Nanobody substitutions against a bacterial Fido domain-containing protein

The target is a bacterial protein containing a Fido domain, and the sequence used here may be only one domain of it. The site is an almost entirely helical surface. The binder is a 119-residue nanobody, numbered sequentially along its chain and not by an antibody scheme. Every structure and binding outcome below is computed, and none is measured.

Target sequence: MPPRIYPTVAETIEAHRLLMEEFGGLHGIRDKGLLESAVLRPQNGYYGNLIEEASALMESLANNHAFIDGNKRVSFVMTDAMLRANGYFLDVEPHEGHKLITEAMEKNRFRFPMIRDWIASIVKRLPA

Starting nanobody: QVQLQESGGGLVQAGGSLRLSCAASGSTFNIVGMGWYRQAPGKLRELVAAITSRGKIRYADSVKGRFTISRDNAKNTVYLQMNSLKAEDTAVYYCNAYSRRGEGGTLYWGQGTQVTVSS

Co-folded model of the target and the binder:
């Protein structure tokens, strides 16, 4: 099997900048250590498969509050980017995905078990 | 559904120039930003230059004044003109593209092209 491809902090920072430029929001990193922790979490050895690694990335980027603004958007974009780098993608209507994340975070329920189950239900293999 | 193909890398003497190209194909209508990153052995991948569909440009401090990013919208192609090359510019150069999708977007990467600057 080809080696697993993981996102870098630099890629995450630039994706965040583009999101803020295109959709609005406050630029800036609130806590660089939390950002580094979030981006490195998928490859720390605790997770058994790609879906779990993607879930760890999404949970941490959404909840660690490493950026001043746009944490939800960057969590989805970077998780989808990680999956695409490994031959998969998140097959969900963008509005439905955003609504689900927003509602779950408002109830403090956007955590690893829910995220894992959700990603498993929407992940698809990229066409050949 | 975007494919990126880099070209133009190679071996060049210090002080020389190279021009990299990155052609986007597939579902390119929603591309809102493209950029160049590089990764030297044993180092993290770093931003070199980025350009948005609206023409906003960013450069890493280490390349300002030496590198120029440009975009041909009709061809969905971005270029990186690299002048006054130094040994520290040796790296694999990657193109990326950010395509708008609903409330966010999708980030695509190319395969990379090697640039080697000999002293």
């Amino acid at each position: 099997m080809p080696p697993r491809i993981y996102p870098t902090v630099a890629e995450t920072i630039e994706a965040h900048r583009l999101l803020m430029e295109e959709f609005g929001g406050l630029h800036g990193i609130r806590d660089k250590g939390l950002l580094e922790s979030a981006v490195l979490r998928p490859q720390n050895g605790y997770y058994g498969n790609l879906i779990e690694e993607a879930s760890a990335l999404m949970e941490s980027l959404a909840n660690n509050h490493a950026f001043i603004d746009g944490n939800k958007r960057v969590s989805f974009v970077m998780t989808d980017a990680m999956l695409r780098a490994n031959g998969y993608f998140l097959d969900v209507e963008p509005h439905e995905g955003h609504k689900l994340i927003t509602e779950a975070m408002e109830k403090n329920r956007f955590r690893f078990p829910m995220i894992r189950d959700w990603i498993a239900s929407i992940v698809k293999r990229l066409p050949a | 559904q975007v494919q990126l193909q880099e070209s133009g890398g190679g071996l060049v003497q210090a002080g020389g120039s190279l021009r990299l190209s990155c052609a986007a194909s597939g579902s390119t209508f929603n591309i809102v930003g493209m950029g160049w990153y590089r990764q030297a052995p044993g180092k993290l991948r770093e931003l070199v230059a980025a350009i948005t569909s609206r023409g906003k440009i960013r450069y890493a401090d280490s390349v300002k004044g030496r590198f120029t990013i440009s975009r041909d919208n009709a061809k969905n192609t971005v270029y990186l003109q690299m002048n006054s090359l130094k040994a520290e510019d040796t790296a694999v150069y990657y193109c990326n593209a950010y395509s708008r999708r609903g409330e966010g977007g999708t980030l695509y990467w190319g395969q990379g092209t090697q640039v080697t600057v000999s002293s």

On the target, the site takes in the helical stretches from Ala10 to Phe23, Arg73 to Arg84 and Pro94 to Ile101, with a mix of charged and nonpolar side chains. Each trial makes substitutions in the baseline, the best design so far, and is compared with it. The first baseline is the starting nanobody, which cannot be placed on the target with confidence.

Trial 1 makes Y98R+T106K in CDR3, and the variant is predicted to bind the target worse. Both substitutions add positive charge, one at the cost of an aromatic ring. Neither design has a dependable pose, so contacts cannot explain the drop. The baseline stays.

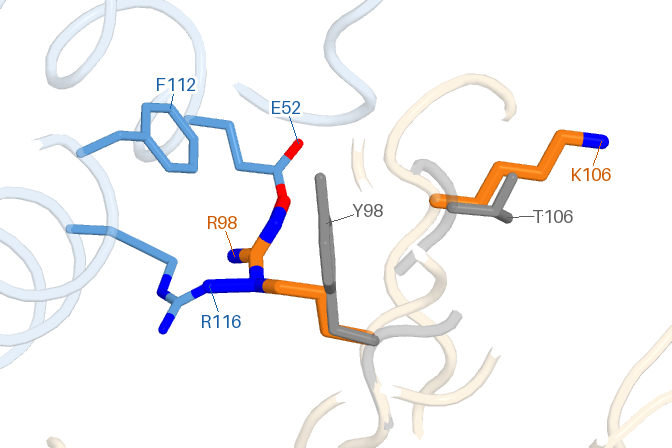
Y98R+T106K with the old binder laid onto the new pose, showing old side chains in gray, new ones in orange and target Glu52, Phe112 and Arg116 in blue. Each close-up shows one of several predicted models, with close polar atoms joined by dashes; the discussion ignores those that don't recur across predictions.

Trial 2 sets R100T+E103Q, also in CDR3, against the baseline, and its predicted binding is indistinguishable. The variant does have contacts to read: Thr100 rests on target Glu22 and Phe23, and Gln103 hydrogen bonds to target Arg73, including through its backbone. These bring no clear gain, and the substitutions are not kept.

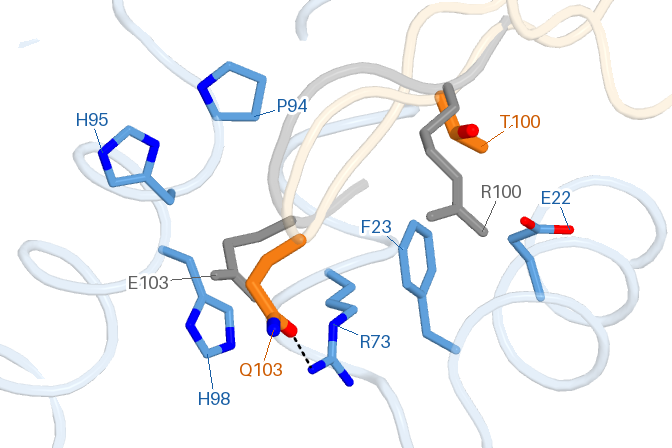
R100T+E103Q with target Glu22, Phe23, Arg73, Pro94, His95 and His98.

In trial 3, the K56Y+R100K variant, modelled in complex with the target, is seemingly a weaker binder. It trades a CDR2 lysine for an aromatic ring and a CDR3 arginine for another cation. The placement is too uncertain to say which matters, and the baseline is unchanged.

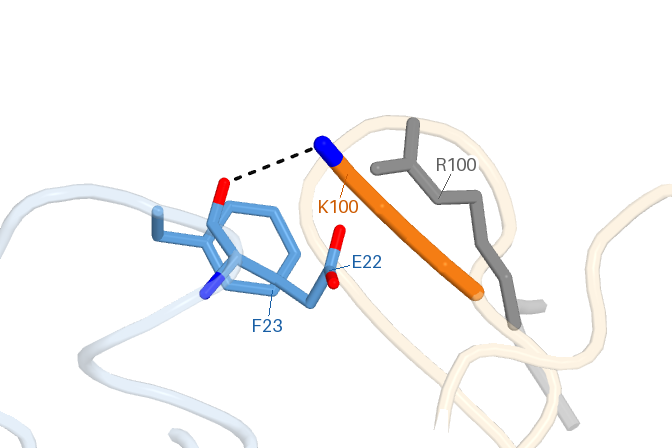
R100K with target Glu22 and Phe23.

With R54K+R58K+G105S in trial 4, the binder is predicted to grip the target worse. The CDR2 substitutions keep their charge but lose arginine's broad hydrogen-bonding group, while CDR3 gains a small polar side chain. Again there is no reliable pose to interpret, and nothing is carried forward.

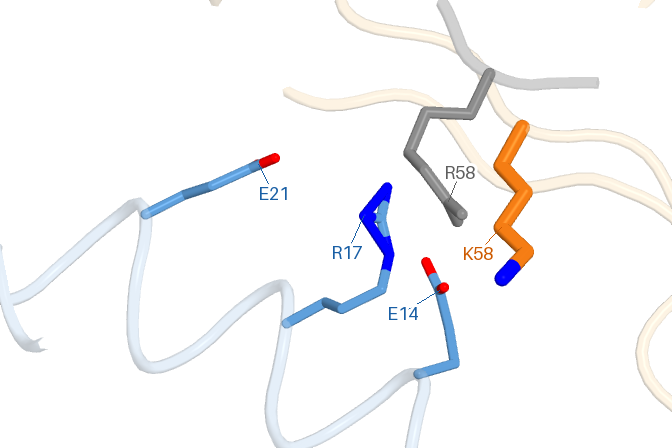
R58K with target Glu14, Arg17 and Glu21.

Trial 5 makes G105I in CDR3, and the computed effect is that binding gets much stronger. The nanobody now has a defined pose, with Ile105 against target Ala15, Leu19 and Val77. Glycine has no side chain to offer this nonpolar patch, whereas isoleucine can cover it and shield it from water. The branched residue may also restrain the loop. Because the substitution is made alone, the gain belongs to it, and G105I enters the baseline.

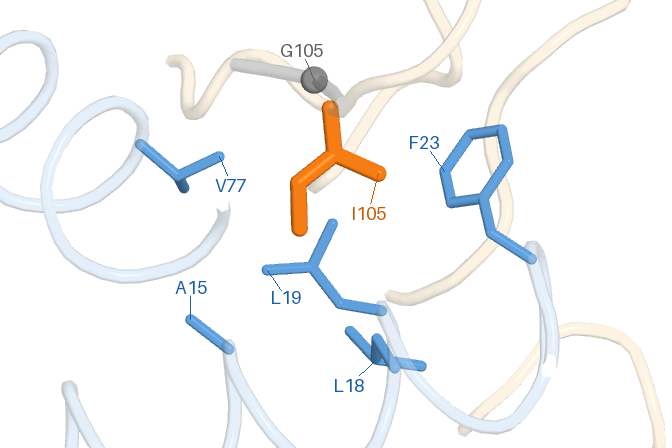
G105I with target Ala15, Leu18, Leu19, Phe23 and Val77.

Given G33P+L107F, the trial 6 variant is expected to fall short of the baseline in binding. In CDR1, Gly33 grazes target Leu18, while Pro33 holds no lasting contact. In CDR3, Leu107 sits on target Ala81, while Phe107 lies against Ala15, Leu18 and Val77 instead. Binder Tyr98 loses target Glu14 and Ala15, and binder Val32 loses Glu22, although binder Ser53, Tyr98 and Arg100 gain hydrogen bonds to that glutamate. The larger ring may displace Tyr98, or proline may distort CDR1. Neither substitution is kept.

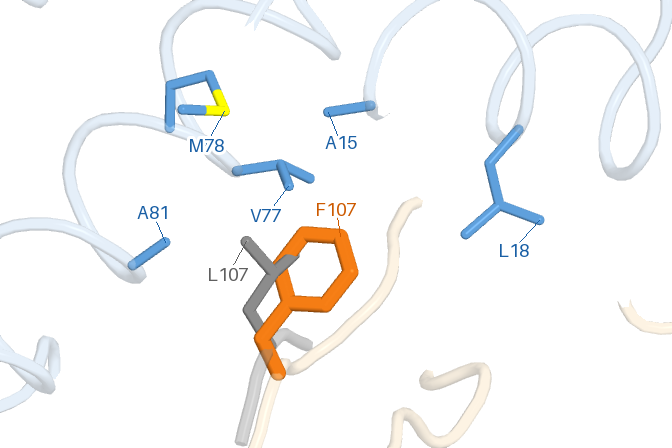
L107F with target Ala15, Leu18, Val77, Met78 and Ala81.

Trial 7 makes R58G in CDR2, and the variant is predicted to bind the target far worse. Arg58 forms a salt bridge with target Glu14 and lies along target Arg17, while glycine keeps neither contact. The bridge and packing appear to be worth much more than any repulsion between the neighboring arginines, though glycine may also loosen the backbone. Arg58 stays.

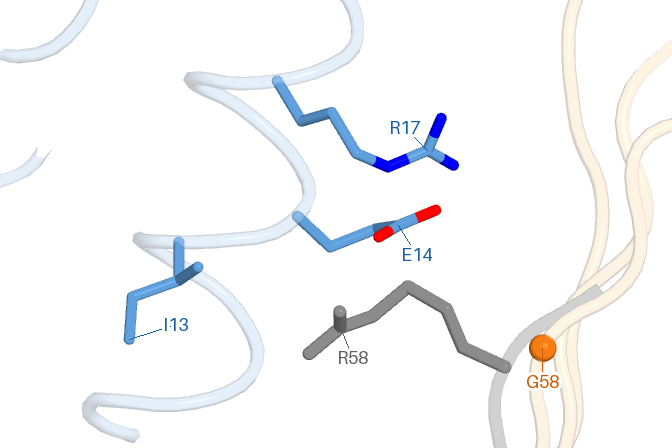
R58G with target Ile13, Glu14 and Arg17.

Trial 8 sets A50Y+E103G against the baseline, and its predicted binding is inferior. In CDR2, Ala50 only brushes target Glu14, and the much larger Tyr50 only brushes Leu18. In CDR3, Gly103 retains the hydrogen bond that Glu103 makes to target Arg73, since it comes from the binder's backbone. Binder Arg54 gains a salt bridge with target Glu22, but binder Tyr98 comes away from Glu14. Added bulk without useful packing is one possible cause, and a floppier CDR3 is another. The baseline stays.

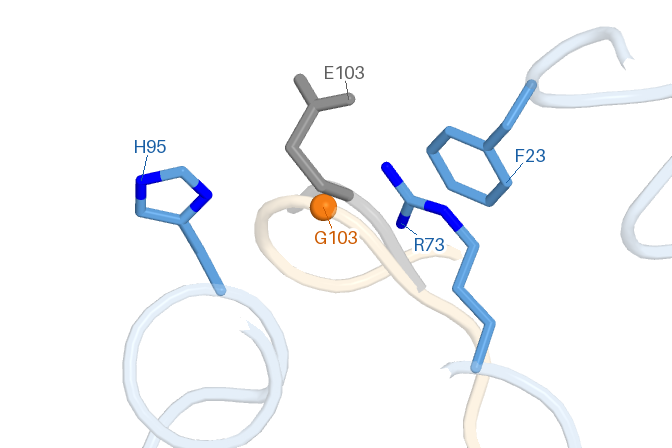
E103G with target Phe23, Arg73 and His95.

In trial 9, the Y98F+G104Y variant, modelled in complex with the target, is seemingly a stronger binder. Gly104 has only glancing contacts, but Tyr104 settles among target Arg73, Phe76, Val77, Pro94 and His98, and hydrogen bonds to both the backbone and side chain of that histidine. Tyrosine suits such a pocket, with a ring for the nonpolar walls and a hydroxyl for polar partners. Binder Phe98 keeps the old tyrosine's contacts with target Ala15 and Leu18 but not Glu14. Binder Glu103 gains contact with target His98, and binder Arg101 gives up a salt bridge with target Glu93. The contacts point to Tyr104, but the two substitutions are not tested apart. Both join the baseline.

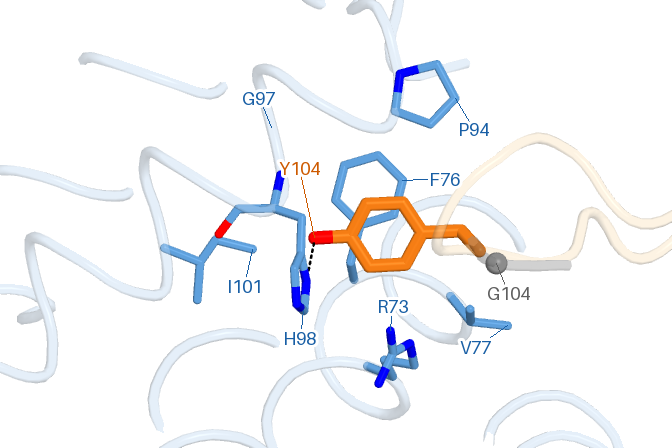
G104Y with target Arg73, Phe76, Val77, Pro94, His98 and Ile101.

With R58H+R100G+R101S in trial 10, the binder is predicted to grip the target much worse. His58 still touches target Arg17 but lacks the salt bridge to Glu14. Gly100 loses the arginine's bridge to target Glu22 and most of its contact with Phe23, and Ser101 no longer reaches target Pro94. Nearby, binder Glu103 loses its hold on target Arg73 and His95, and binder Tyr104 loses its bond to the target His98 backbone. New bonds from binder Arg54 to target Glu21 and Glu22 do not compensate. The result agrees with trial 7, but any of the three substitutions could contribute, and none is kept.

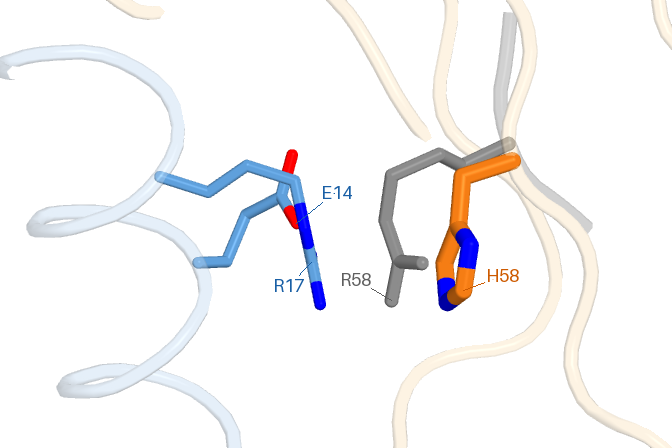
R58H with target Glu14 and Arg17.

Trial 11 makes V32H+G33Y in CDR1, and the computed effect is that binding gets much weaker. His32 hydrogen bonds to target Glu22, where valine simply rests against it, and Tyr33 makes fuller contact with target Leu18 than glycine does. Binder Arg100 also packs against Glu22. However, framework Leu47 loses target Glu14, and binder Phe98 loses Ala15. The two rings may wedge the nanobody away from this helix, so local gains can mislead. The baseline stays.

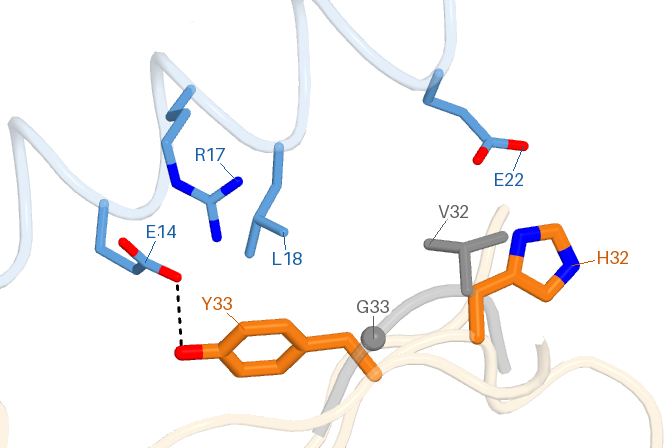
V32H+G33Y with target Glu14, Arg17, Leu18 and Glu22.

Given R100I+G102L+L107I in CDR3, the trial 12 variant is expected to fall far short of the baseline in binding. Ile100 lies on target Glu22 and Phe23 but cannot form arginine's salt bridge. Leu102 makes a backbone hydrogen bond to target His95, where glycine only skims Phe23 and Pro94. Ile107 adds target Val77 and Met78 to the Ala81 contact. Meanwhile, binder Glu103 and Tyr104 lose packing and a backbone bond, respectively, at target His98, and binder Leu47 loses Glu14. The missing charge or a shifted loop could be responsible, although removing Arg100 has no clear cost in the different background of trial 2. Nothing is kept.

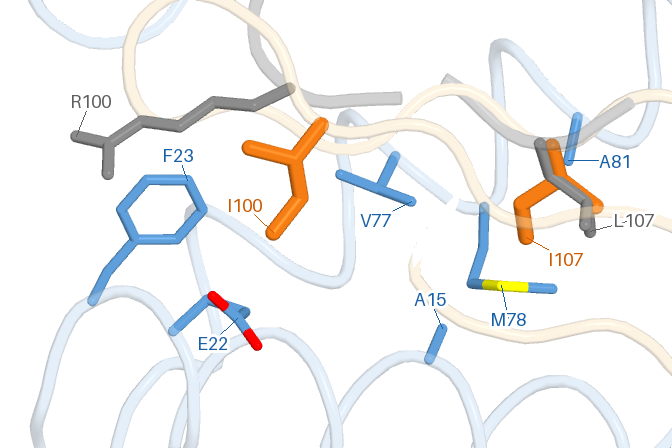
R100I+L107I with target Ala15, Glu22, Phe23, Val77, Met78 and Ala81.

Trial 13 makes S53R+R101Y+T106I, and the variant is predicted to bind the target better. In CDR2, Ser53 has no consistent contact, while the longer, positive Arg53 reaches target Glu22 and forms a salt bridge. In CDR3, Tyr101 takes over arginine's contact with target Pro94, and Ile106 takes over threonine's with Arg84. The bridge is the most visible change, but an aromatic face suits a proline ring, and isoleucine may fit the nonpolar stem of the target arginine better. The credit cannot be divided, and all three enter the baseline.

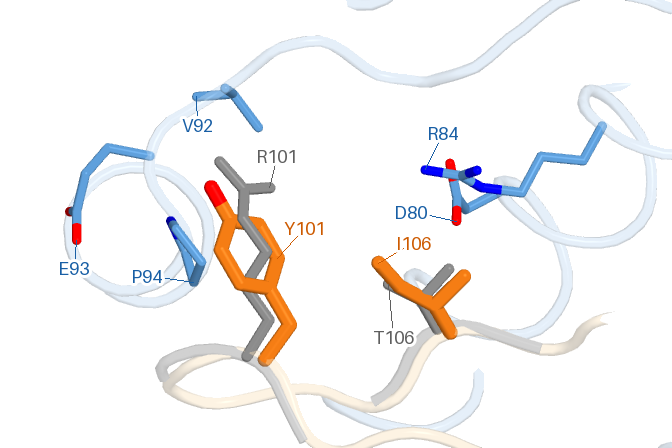
R101Y+T106I with target Asp80, Arg84, Val92, Glu93 and Pro94.

Trial 14 sets G33D+F98R+L107E against the baseline, and its predicted binding is far inferior. Binder Phe98 rests on target Ala15 and Leu18, Leu107 on Ala81, and Gly33 lightly on Leu18. None of their charged replacements keeps a stable contact, and the nanobody takes a different pose. Burying charges against these nonpolar residues would mean shedding water with no partner in return, which plausibly disfavors the old pose. The baseline stays.

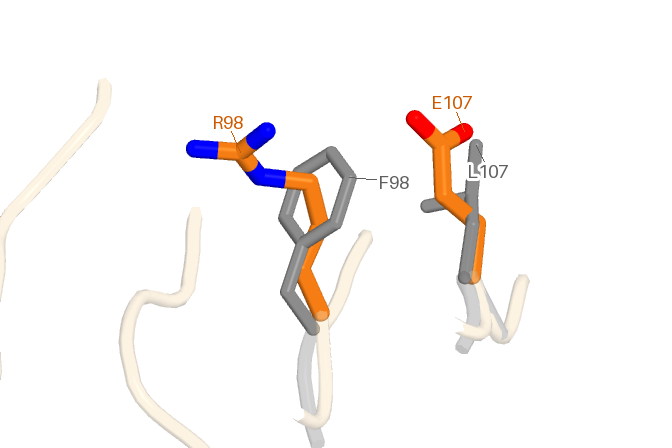
F98R+L107E with the old binder laid onto the new pose.

In trial 15, the Y101P+I105K variant, modelled in complex with the target, is seemingly a much weaker binder. In the baseline, Tyr101 lies on target Pro94, and Ile105 on Leu19 and Val77. The variant can no longer be placed reliably. Lysine is a poor match for the nonpolar patch seen in trial 5, but proline may also bend CDR3 out of shape. Neither is kept.

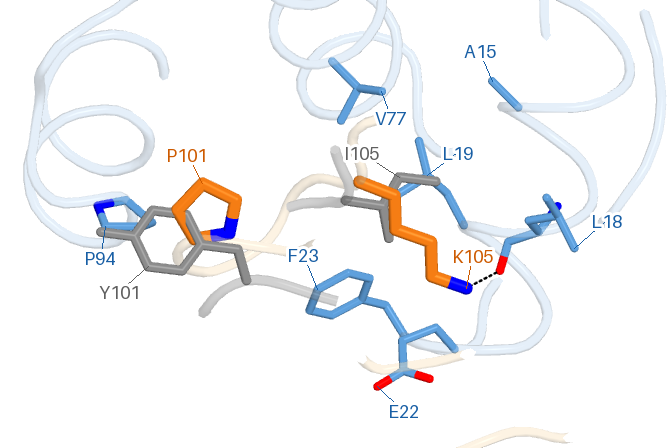
Y101P+I105K with target Ala15, Leu18, Leu19, Phe23, Val77 and Pro94.

The best design is therefore the trial 13 variant, which carries S53R+Y98F+R101Y+G104Y+G105I+T106I. It is predicted to bind far better than the starting nanobody, and its interface is modelled with confidence.

Final nanobody: QVQLQESGGGLVQAGGSLRLSCAASGSTFNIVGMGWYRQAPGKLRELVAAITRRGKIRYADSVKGRFTISRDNAKNTVYLQMNSLKAEDTAVYYCNAFSRYGEYIILYWGQGTQVTVSS

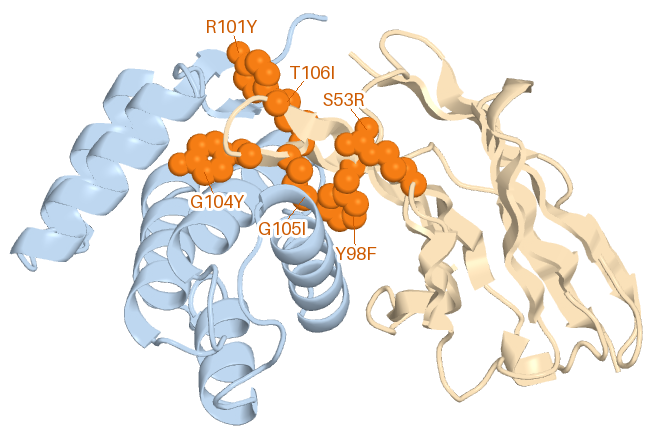
The whole final complex, with the target in pale blue, the binder in pale orange and the side chains that differ from the start as orange spheres.

The predictions favor a nonpolar CDR3 core flanked by salt bridges. The firmest evidence, from single substitutions, is for isoleucine at binder position 105, against target Leu19 and Val77, and for arginine at 58, paired with target Glu14. Support from combined substitutions extends to Tyr104 in the pocket between target Phe76, Pro94 and His98, Phe98 on target Ala15 and Leu18, Tyr101 on Pro94, Ile106 on Arg84, and Arg53 at Glu22.

The final model also has binder Arg54 and Arg100 bridging to target Glu22, the binder's Glu103 backbone bonding to Arg73, and Leu107 on Ala81. The framework takes part too, though no trial varies it: Tyr37, Arg45 and Trp109 meet target Glu11, and Leu47 meets Glu14.

With the caution that these changes are mostly tested in combination, the predictions favor avoiding charges at binder positions 98, 105 and 107, added bulk at 32, 33 and 50, and removal of the arginines that face target glutamates. They favor side chains that fill open nonpolar surface while leaving the neighboring contacts in place.